# Design review: a nanobody against a Gemmatirosa kalamazoonensis protein

The target was an NAD(P)-binding domain-containing protein from Gemmatirosa kalamazoonensis.

Target sequence: MARHGVRRLVAVSAGGVGESLDRCSWAVRRMVATANLGVAYRDLAAMEATLAASDLDWCVVRPVTLVDGEPTGRARPVERYGLFSVVRRADVAAFMLAAAESPSLGSRAVMVGSG

Starting nanobody, numbered sequentially along the chain: QVQLVETGGGLVQAGGSLRLSCAASGNIDNIDLMGWFRQAPGKQRELVAAINSNGVPAYADSVKGRFTISRDNTKGSVYLQMNSLKPEDTAVYYCAARRRVRPYVYEVYWGRGTQVTVSS

This is the structural model for those sequences.
């Protein structure tokens, strides 16, 4: 439930942004260290930093590799990001909607994959 | 839609070598990542090696220095040269590929696997 005067935001980032890099597999970390990630990961990190400095009630969802497919309801918080781990876009969307209905978002980031 | 077919598995003595091949067919455009996984009986499937479209490899610690991954982007093929094989390398080896189908959206494909057996 949103309180009067408190703004709420659920946003999407990516697995491996910020402290979630420590929860990535050795293979993901290797690919990140040697690949040109470009502006996208830096922009996502900046977005997350802006939220962390705000007064908003927020949740940042950091999905593993996104794929298409029919919803399965299987999106779950995960502890590790494996190089070929996937989660369906439809399931991440359902996870975000469910989070948005919570009384408090917790002002936190969560990495999401398929359970 | 991509199909992956592994070949090159078999029985080999410890200390020997094998070369695995994985041929991709179908729509092989935009495969940005290929790799090899293995699964021994009673164990979880584990990543052995992966290689991106720029040719940058990554290896599990257990195979570094013994295995070499390579790919042919034109054919959509990936190879695993396995030297100095040990009985603990015995497993079914699976090829995997990741294809970008739209910005930020992928498909992941798996082969059916090829058995590698390393005898003492």
């Amino acid at each position: 439930m949103a309180r009067h005067g408190v703004r709420r935001l659920v946003a999407v980032s990516a697995g491996g942004v910020g402290e979630s890099l420590d929860r990535c597999s050795w293979a993901v970390r290797r690919m990140v260290a040697t690949a040109n990630l470009g502006v996208a990961y830096r922009d996502l990190a900046a977005m997350e930093a802006t939220l962390a400095a705000s007064d908003l009630d927020w949740c940042v969802v950091r999905p593993v590799t996104l794929v298409d497919g029919e919803p399965t309801g299987r999106a779950r918080p995960v502890e590790r990001y494996g190089l070929f781990s996937v989660v369906r876009r439809a399931d991440v969307a359902a996870f975000m909607l469910a989070a948005a209905e919570s009384p408090s978002l917790g002002s936190r980031a969560v990495m999401v994959g398929s359970g | 839609q991509v199909q992956l077919v592994e070949t090159g598995g078999g029985l080999v003595q410890a200390g020997g070598s094998l070369r695995l091949s994985c041929a991709a067919s179908g729509n092989i455009d935009n495969i940005d990542l290929m790799g090899w996984f293995r699964q021994a009986p009673g164990k979880q499937r584990e990543l052995v090696a992966a290689i991106n479209s720029n040719g940058v490899p990554a290896y599990a610690d257990s195979v570094k220095g013994r295995f070499t991954i390579s790919r042919d982007n034109t054919k959509g093929s990936v190879y695993l040269q396995m030297n100095s094989l040990k009985p603990e390398d015995t497993a079914v080896y699976y090829c995997a590929a990741r294809r970008r189908v739209r910005p930020y959206v992928y498909e992941v494909y798996w082969g059916r696997g090829t058995q590698v057996t390393v005898s003492s």

All structures and binding effects described here were predicted by computation, and none was measured.

## CDR2 beside the target's Trp26 and Met31

Candidate 1 changed Asn52 to Tyr in CDR2 of the starting design, the first baseline. The short version: predicted binding was far worse. Asn52 had rested against target Met31, and with the larger aromatic ring the nanobody had no reliable placement, so the cause could not be traced to a particular contact.

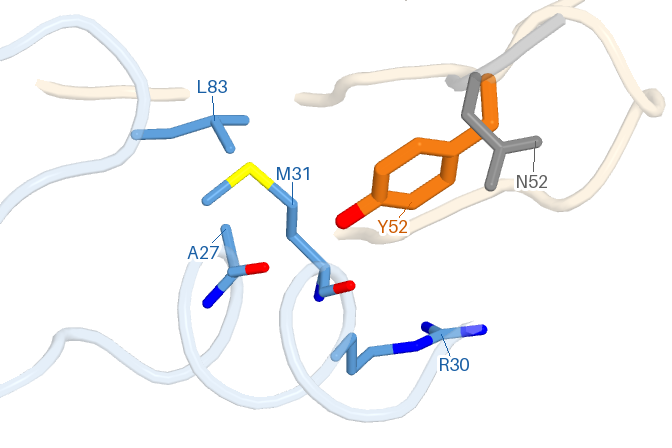
Asn52 to Tyr near target Ala27, Arg30, Met31 and Leu83, with the old side chain gray, the new one orange and the target's residues blue. The close-ups each come from a single predicted structure, whose polar contacts are dashed; the text goes by what most predictions agree on, which may be fewer bonds.

Candidate 2 combined Asn30 to Gly and Asp32 to Asn in CDR1, Asn52 to Tyr, and Arg100 to Leu in CDR3. The set was worth a look because it severely impaired modelled binding. Of the replaced residues, only Asn52 had touched the target steadily. The binding geometry was again uncertain, and the added mutations did not rescue the tyrosine.

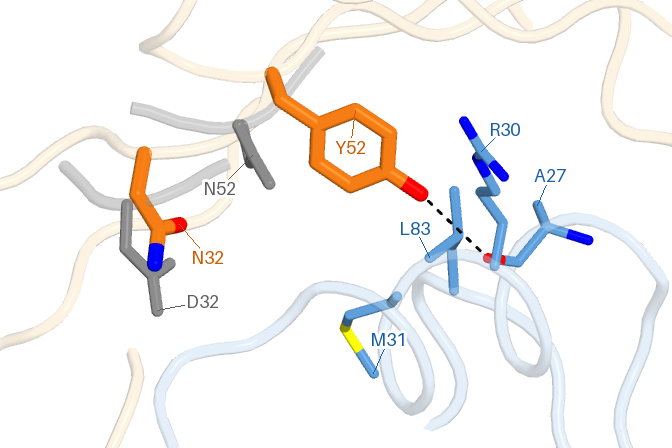
Asn52 to Tyr and Asp32 to Asn, with target Ala27, Arg30, Met31 and Leu83.

Candidate 3 changed Tyr59 to Gln in CDR2. It was best thought of as neutral for predicted binding, and the baseline stayed. Both side chains only grazed target Trp26, which suggested that the ring had contributed little. Elsewhere, binder Val108 gained contact with target Phe84, while binder Arg98 lost its hydrogen bond to target Thr65.

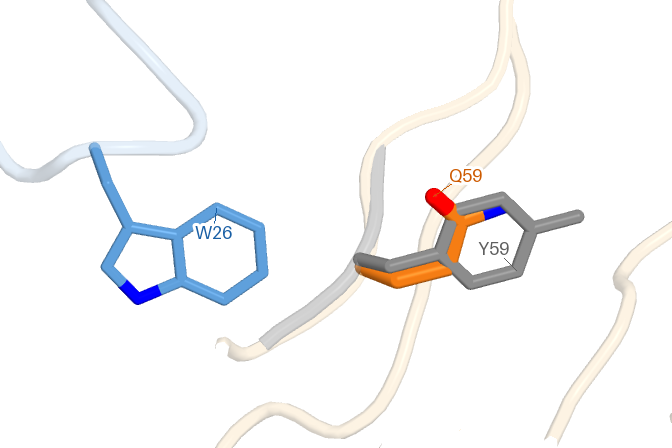
Tyr59 to Gln beside target Trp26.

## CDR3 along the target's strand, and CDR2 along its helix

Candidate 4 changed Arg98 to Lys in CDR3. In short, no real change in binding was predicted, and it was not adopted. Lysine kept arginine's hydrogen bond to target Thr65 and its packing against Phe84. It also packed against the target's Thr65 and donated a hydrogen bond to the backbone of Leu83. Binder Leu47 lost contact with that same leucine, which may have offset the gains.

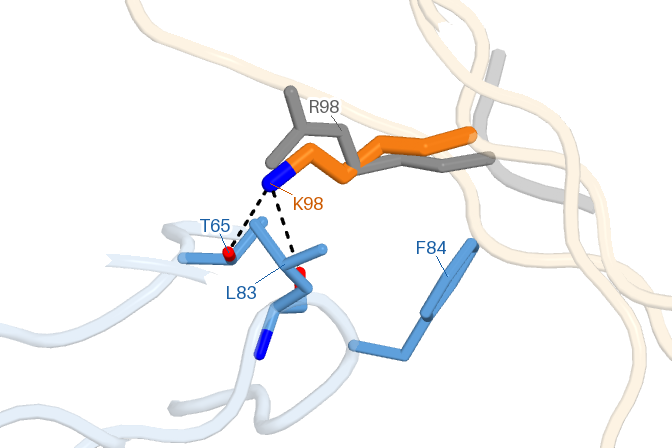
Arg98 to Lys among target Thr65, Leu83 and Phe84.

Candidate 5 carried Asn52 to Ala, Pro57 to Phe, Arg102 to Gly and Tyr106 to Leu. It merited a look for its steep fall in predicted binding, with no dependable pose. In the baseline, Asn52 and Pro57 had met target Met31 and Arg30. Binder Arg102 had formed a salt bridge with target Asp68, while Tyr106 lay against target Thr65 and paired its backbone with that of Leu66. Glycine could not supply the salt bridge, but that loss was not tested separately.

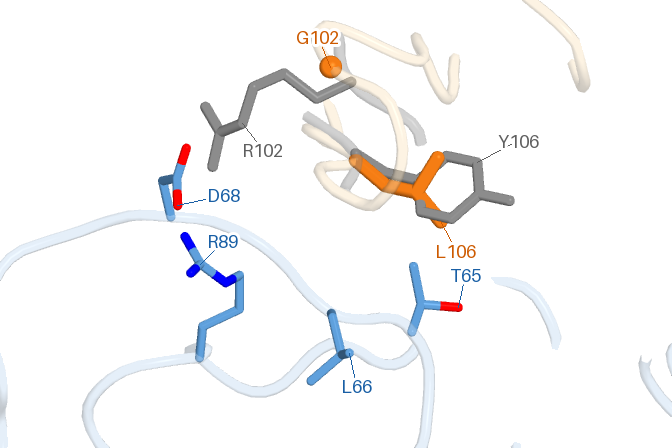
Tyr106 to Leu and Arg102 to Gly, laid onto the earlier design's pose, with target Thr65, Leu66, Asp68 and Arg89.

Candidate 6 carried Asn30 to Gly, Val56 to Gly, Ala58 to Gly and Val108 to Leu. It amounted to a large downgrade in computed binding, and its placement was unresolved. Val56 had touched target Thr34, Ala58 target Trp26 and Arg30, and Val108 target Val86, while Asn30 had no steady partner. Several glycines at once may have loosened the loops, though the larger leucine could also have been responsible.

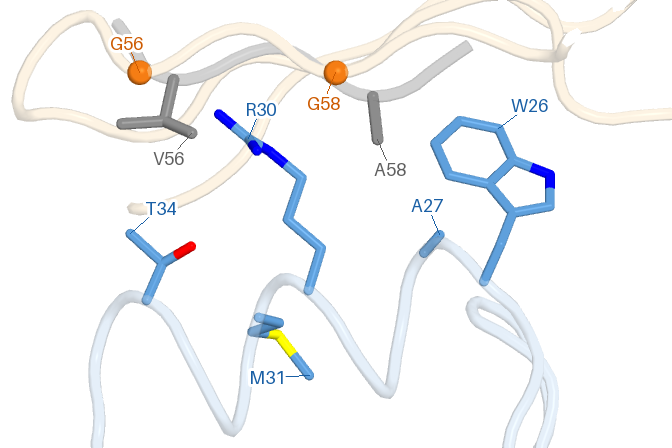
Ala58 to Gly and Val56 to Gly, with target Trp26, Arg30 and Thr34.

Candidate 7 changed Glu107 to Trp in CDR3. The short version: much weaker binding was expected. Glutamate had only brushed target Val67, and the variant gave no trustworthy complex, so the contacts did not explain the size of the loss. One possibility was that the bulky indole disturbed its binder neighbours Tyr106 and Val108, both of which lay against the target.

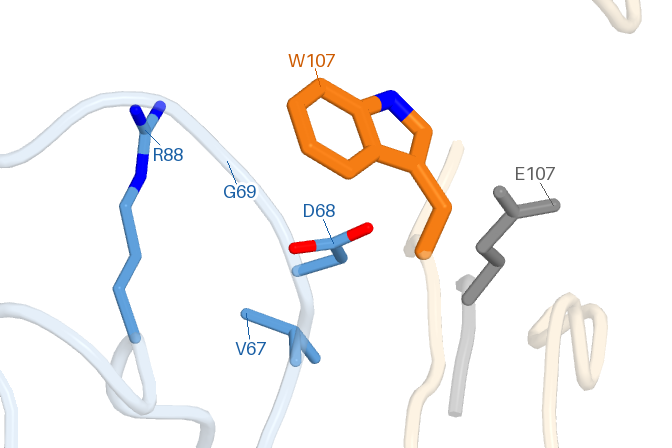
Glu107 to Trp near target Val67, Asp68, Gly69 and Arg88.

Candidate 8 combined Gly35 to Tyr, Ile51 to Leu, Pro57 to Tyr and Glu107 to Tyr, spanning all three CDRs. It was notable for sharply impairing predicted binding. Gly35, Ile51 and Glu107 had made glancing contact with target Phe84, Met31 and Val67, respectively, and the Pro57 backbone had hydrogen-bonded to target Arg30. The new rings may have crowded the interface, but no firm pose was available to confirm this.

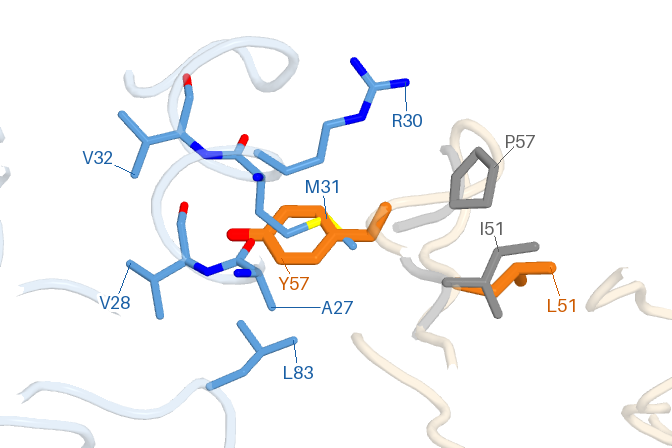
Pro57 to Tyr and Ile51 to Leu, laid onto the earlier design's pose, with target Ala27, Arg30, Met31 and Leu83.

Candidate 9 carried Asn52 to Ser, Ala58 to Lys, Tyr59 to Arg and Tyr106 to Phe. It read as a major downgrade to modelled binding and could not be placed reliably. Binder positions 58 and 59 had faced target Trp26, with Ala58 also against target Arg30, so the added positive charges may have been repelled. Phenylalanine could in principle have kept the backbone hydrogen bond to target Leu66, but its own effect remained unknown.

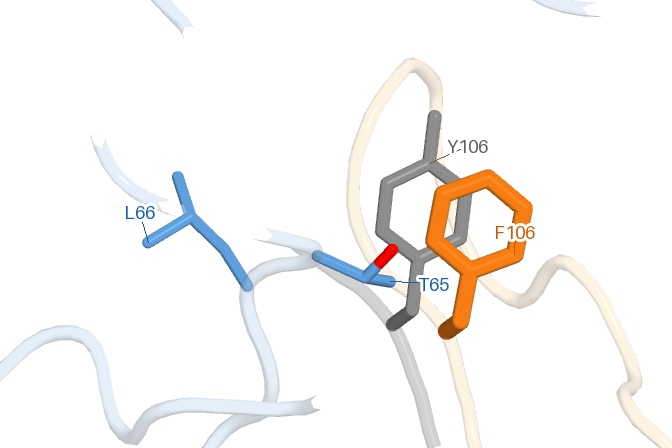
Tyr106 to Phe beside target Thr65 and Leu66.

Candidate 10 carried Asn52 to Phe, Pro57 to Asp, Ala96 to Trp and Val105 to Glu. In brief, binding was predicted to be far poorer, with no settled geometry. Beyond altering the CDR2 residues at target Met31 and Arg30, it put a large ring where a methyl group had met target Phe84. It also put a charge where valine had packed against target Val67 and Arg89. Crowding and lost hydrophobic contact were both plausible causes.

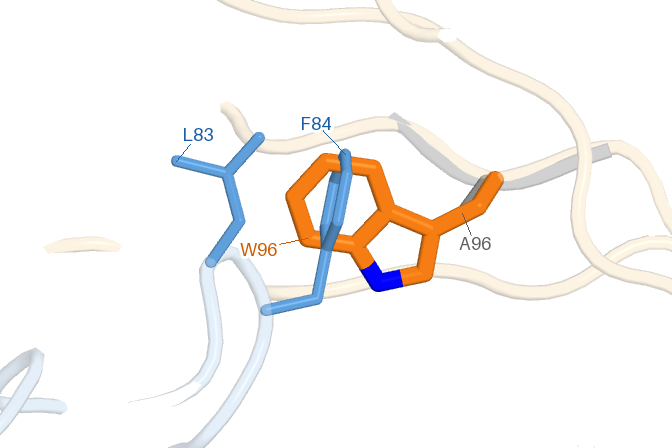
Ala96 to Trp, laid onto the earlier design's pose, with target Leu83 and Phe84.

Candidate 11 changed only Val105 to Gly. It deserved attention because this mutation alone greatly weakened predicted binding and left the pose in doubt. Glycine removed the branched side chain that had rested on target Val67 and Arg89, and it allowed more backbone motion. The likely lesson was that CDR3 needed nonpolar bulk here, for packing, loop shape or both.

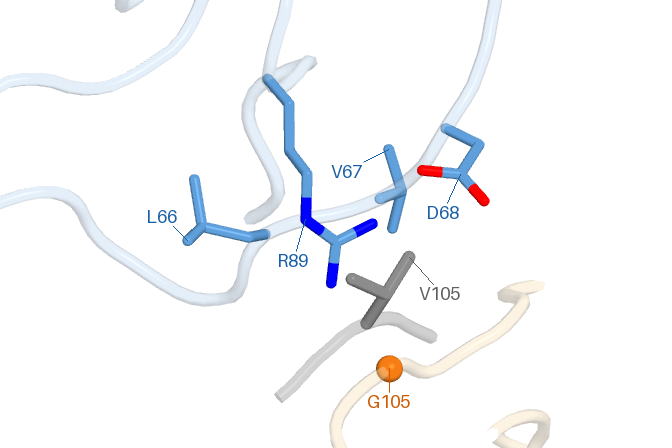
Val105 to Gly near target Leu66, Val67, Asp68 and Arg89.

Candidate 12 paired Arg98 to Trp with Tyr104 to Leu. The pair was best seen as a large downgrade to computed binding, and the nanobody shifted on the target. Trp98 lay against target Met31 and Leu83, giving up arginine's contacts with Thr65 and Phe84. Leu104 reached target Ala14 and Tyr41, whereas tyrosine had skimmed Leu66.

Binder Val105 and Trp110 picked up target Leu66 and Phe84, but binder Leu33, Asn52 and Ala60 lost target Phe84, Met31 and Trp26, respectively. The new hydrophobic contacts apparently did not make up for the old arrangement. The starting design remained the baseline.

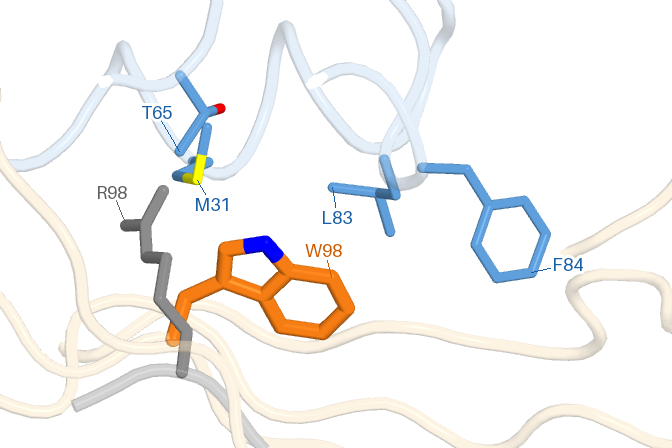
Arg98 to Trp among target Met31, Thr65, Leu83 and Phe84.

## CDR2 around the target's Arg30

Candidate 13 paired Pro57 to Thr with Ala58 to Gly. The short version: predicted binding was better, and both mutations entered the baseline. Thr57 kept the backbone hydrogen bond to target Arg30. Gly58 only grazed target Trp26, Arg30 and Met31, where alanine had packed against the first two. Binder Val108 gained target Phe84, while binder Ala60 left target Trp26 and binder Arg98 lost its hydrogen bond to target Thr65.

These contacts did not readily explain the gain. Replacing a rigid proline and adding a glycine may have let the backbone settle more comfortably, though neither mutation was tested alone. Gly58 had also appeared in candidate 6, so it did not guarantee a benefit.

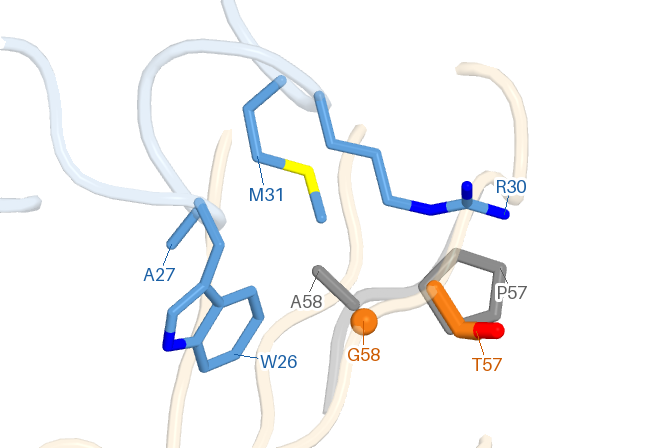
Ala58 to Gly and Pro57 to Thr, with target Trp26, Ala27, Arg30 and Met31.

Candidate 14 applied Asn52 to Tyr to the new baseline. It was instructive because it again badly impaired modelled binding, and it was dropped. This time a pose was available: tyrosine kept the packing against target Met31 and hydrogen-bonded to the backbone of target Ala27 and Met31. Binder Trp110 gained target Phe84, but binder Leu33 lost Met31. Competition for that methionine was a possible cost, although the contacts gave no clear account of so large a drop.

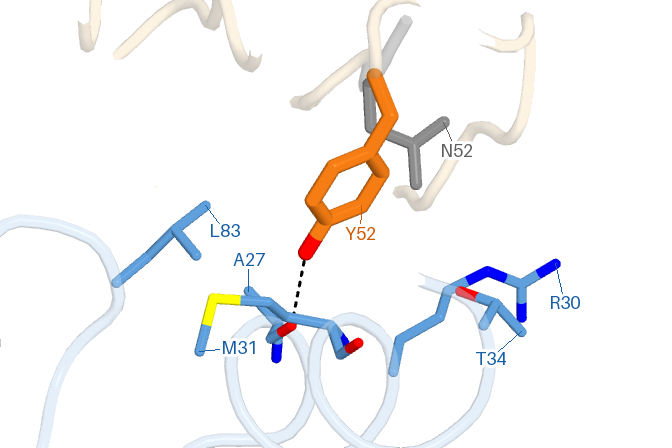
Asn52 to Tyr with target Ala27, Arg30, Met31, Thr34 and Leu83.

## The target's Thr65 to Val67 strand and Met31 helix

Candidate 15 changed Val105 to Ile. It counted as a neutral mutation for predicted binding, and the baseline held. Isoleucine kept the contact with target Arg89 and exchanged target Val67 for Leu66. Set beside the glycine result, this suggested that either branched hydrophobic side chain could serve.

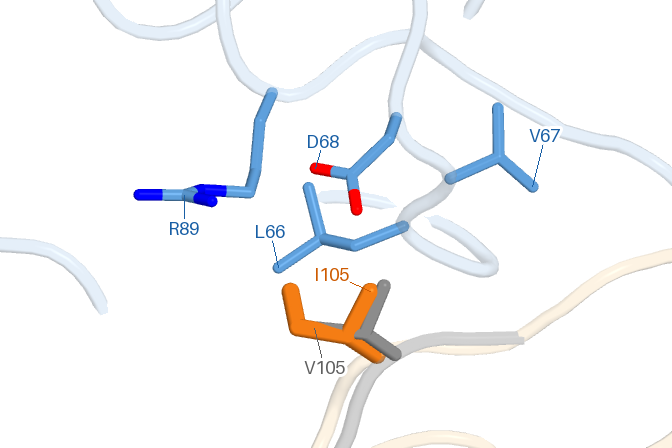
Val105 to Ile near target Leu66, Val67, Asp68 and Arg89.

Candidate 16 combined Asn52 to Tyr, Tyr59 to Gln, Arg98 to Lys and Val105 to Ile. In short, stronger binding was predicted, and all four were carried forward. Tyr52 retained target Met31, added packing against Arg30 and hydrogen-bonded to the backbone of Ala27. Gln59 still only brushed target Trp26.

Where the baseline's Arg98 had touched only target Phe84, Lys98 also packed against Thr65 and hydrogen-bonded to it and to the backbone of target Leu83. Ile105 added target Leu66 to valine's contacts with Val67 and Arg89, and binder Trp110 gained target Phe84.

Singly, three of these mutations had been neutral and Tyr52 strongly unfavorable, although Gln59 and Lys98 had been tested on the starting design. Their effects therefore seemed to depend on one another or on the background, and no one mutation could take the credit.

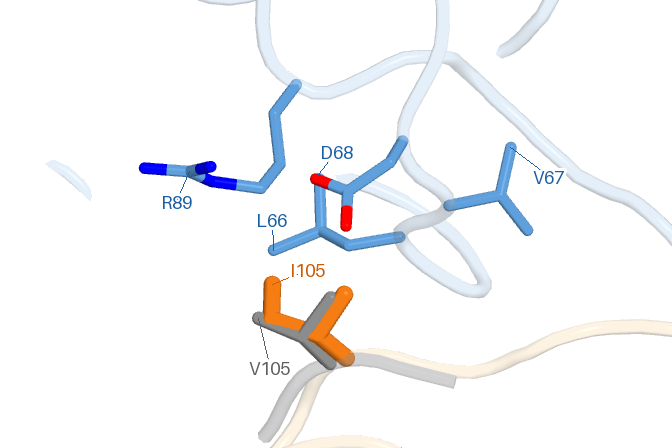
Val105 to Ile with target Leu66, Val67, Asp68 and Arg89.

## CDR1 between the target's Met31 and Leu83

Candidate 17 changed Leu33 to Tyr. It was worth a look because it improved computed binding, and it became the baseline. Leucine had touched target Met31, Leu83 and Phe84. Tyrosine kept the first two and gave up Phe84, while binder Ala50 gained contact with target Trp26. The broad ring may have fitted the methionine and leucine surface better, and Phe84 remained covered by binder Phe37, Ala96 and Lys98.

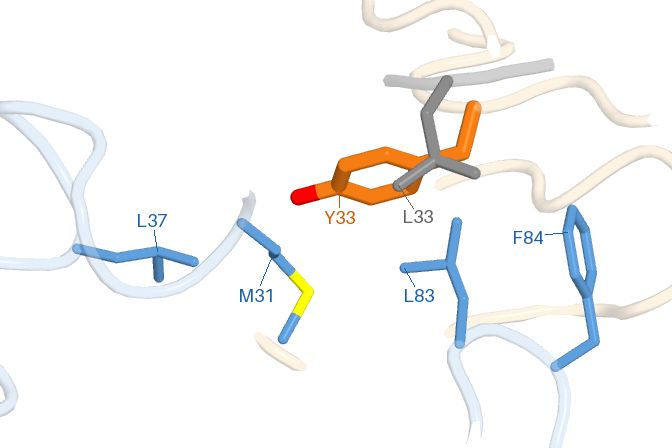
Leu33 to Tyr among target Met31, Leu37, Leu83 and Phe84.

## The interface as a whole

Candidate 17 was the best design overall, with a confidently modelled interface and far better predicted binding than the start. It carried Leu33 to Tyr, Asn52 to Tyr, Pro57 to Thr, Ala58 to Gly, Tyr59 to Gln, Arg98 to Lys and Val105 to Ile.

Final sequence: QVQLVETGGGLVQAGGSLRLSCAASGNIDNIDYMGWFRQAPGKQRELVAAIYSNGVTGQADSVKGRFTISRDNTKGSVYLQMNSLKPEDTAVYYCAAKRRVRPYIYEVYWGRGTQVTVSS

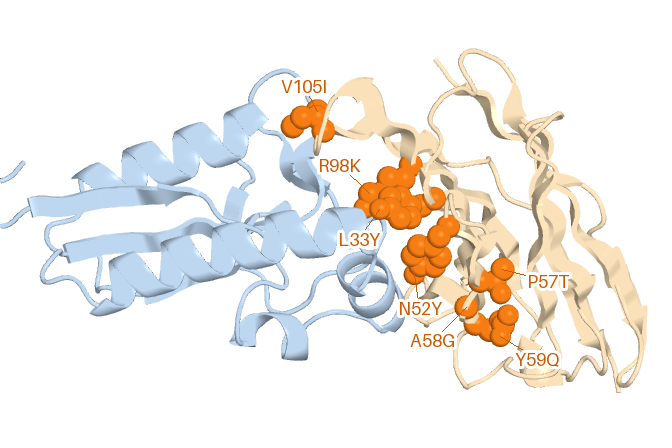
The whole final complex, with the target pale blue, the binder pale orange and the side chains that differ from the start as orange spheres.

The predictions favored hydrophobic cover over the target's Trp26, Met31, Leu83 and Phe84. The binder supplied it with aromatic Tyr33 and Phe37, aliphatic Leu47, and small Ala50 and Ala96. In CDR2, they favored Thr57 and Gly58 as a pair, with a backbone hydrogen bond and Val56 packing at target Arg30. Tyr52 was favored only in the company of Gln59, Lys98 and Ile105.

In CDR3, the favored pattern was a long, positively charged hydrogen-bond donor at position 98 and a branched hydrophobic residue at 105. The best design also kept Arg102 paired with target Asp68, the Tyr106 backbone bonded to target Leu66, and Val108 against target Val86, though none of these was varied alone.

The predictions argued against glycine at binder position 105, tryptophan at 107 and tyrosine at 52 on its own. With less certainty, because they came in combinations, they also disfavored large rings at 35, 57, 96 or 98, positive charges at 58 and 59, glutamate at 105, and several new glycines at once.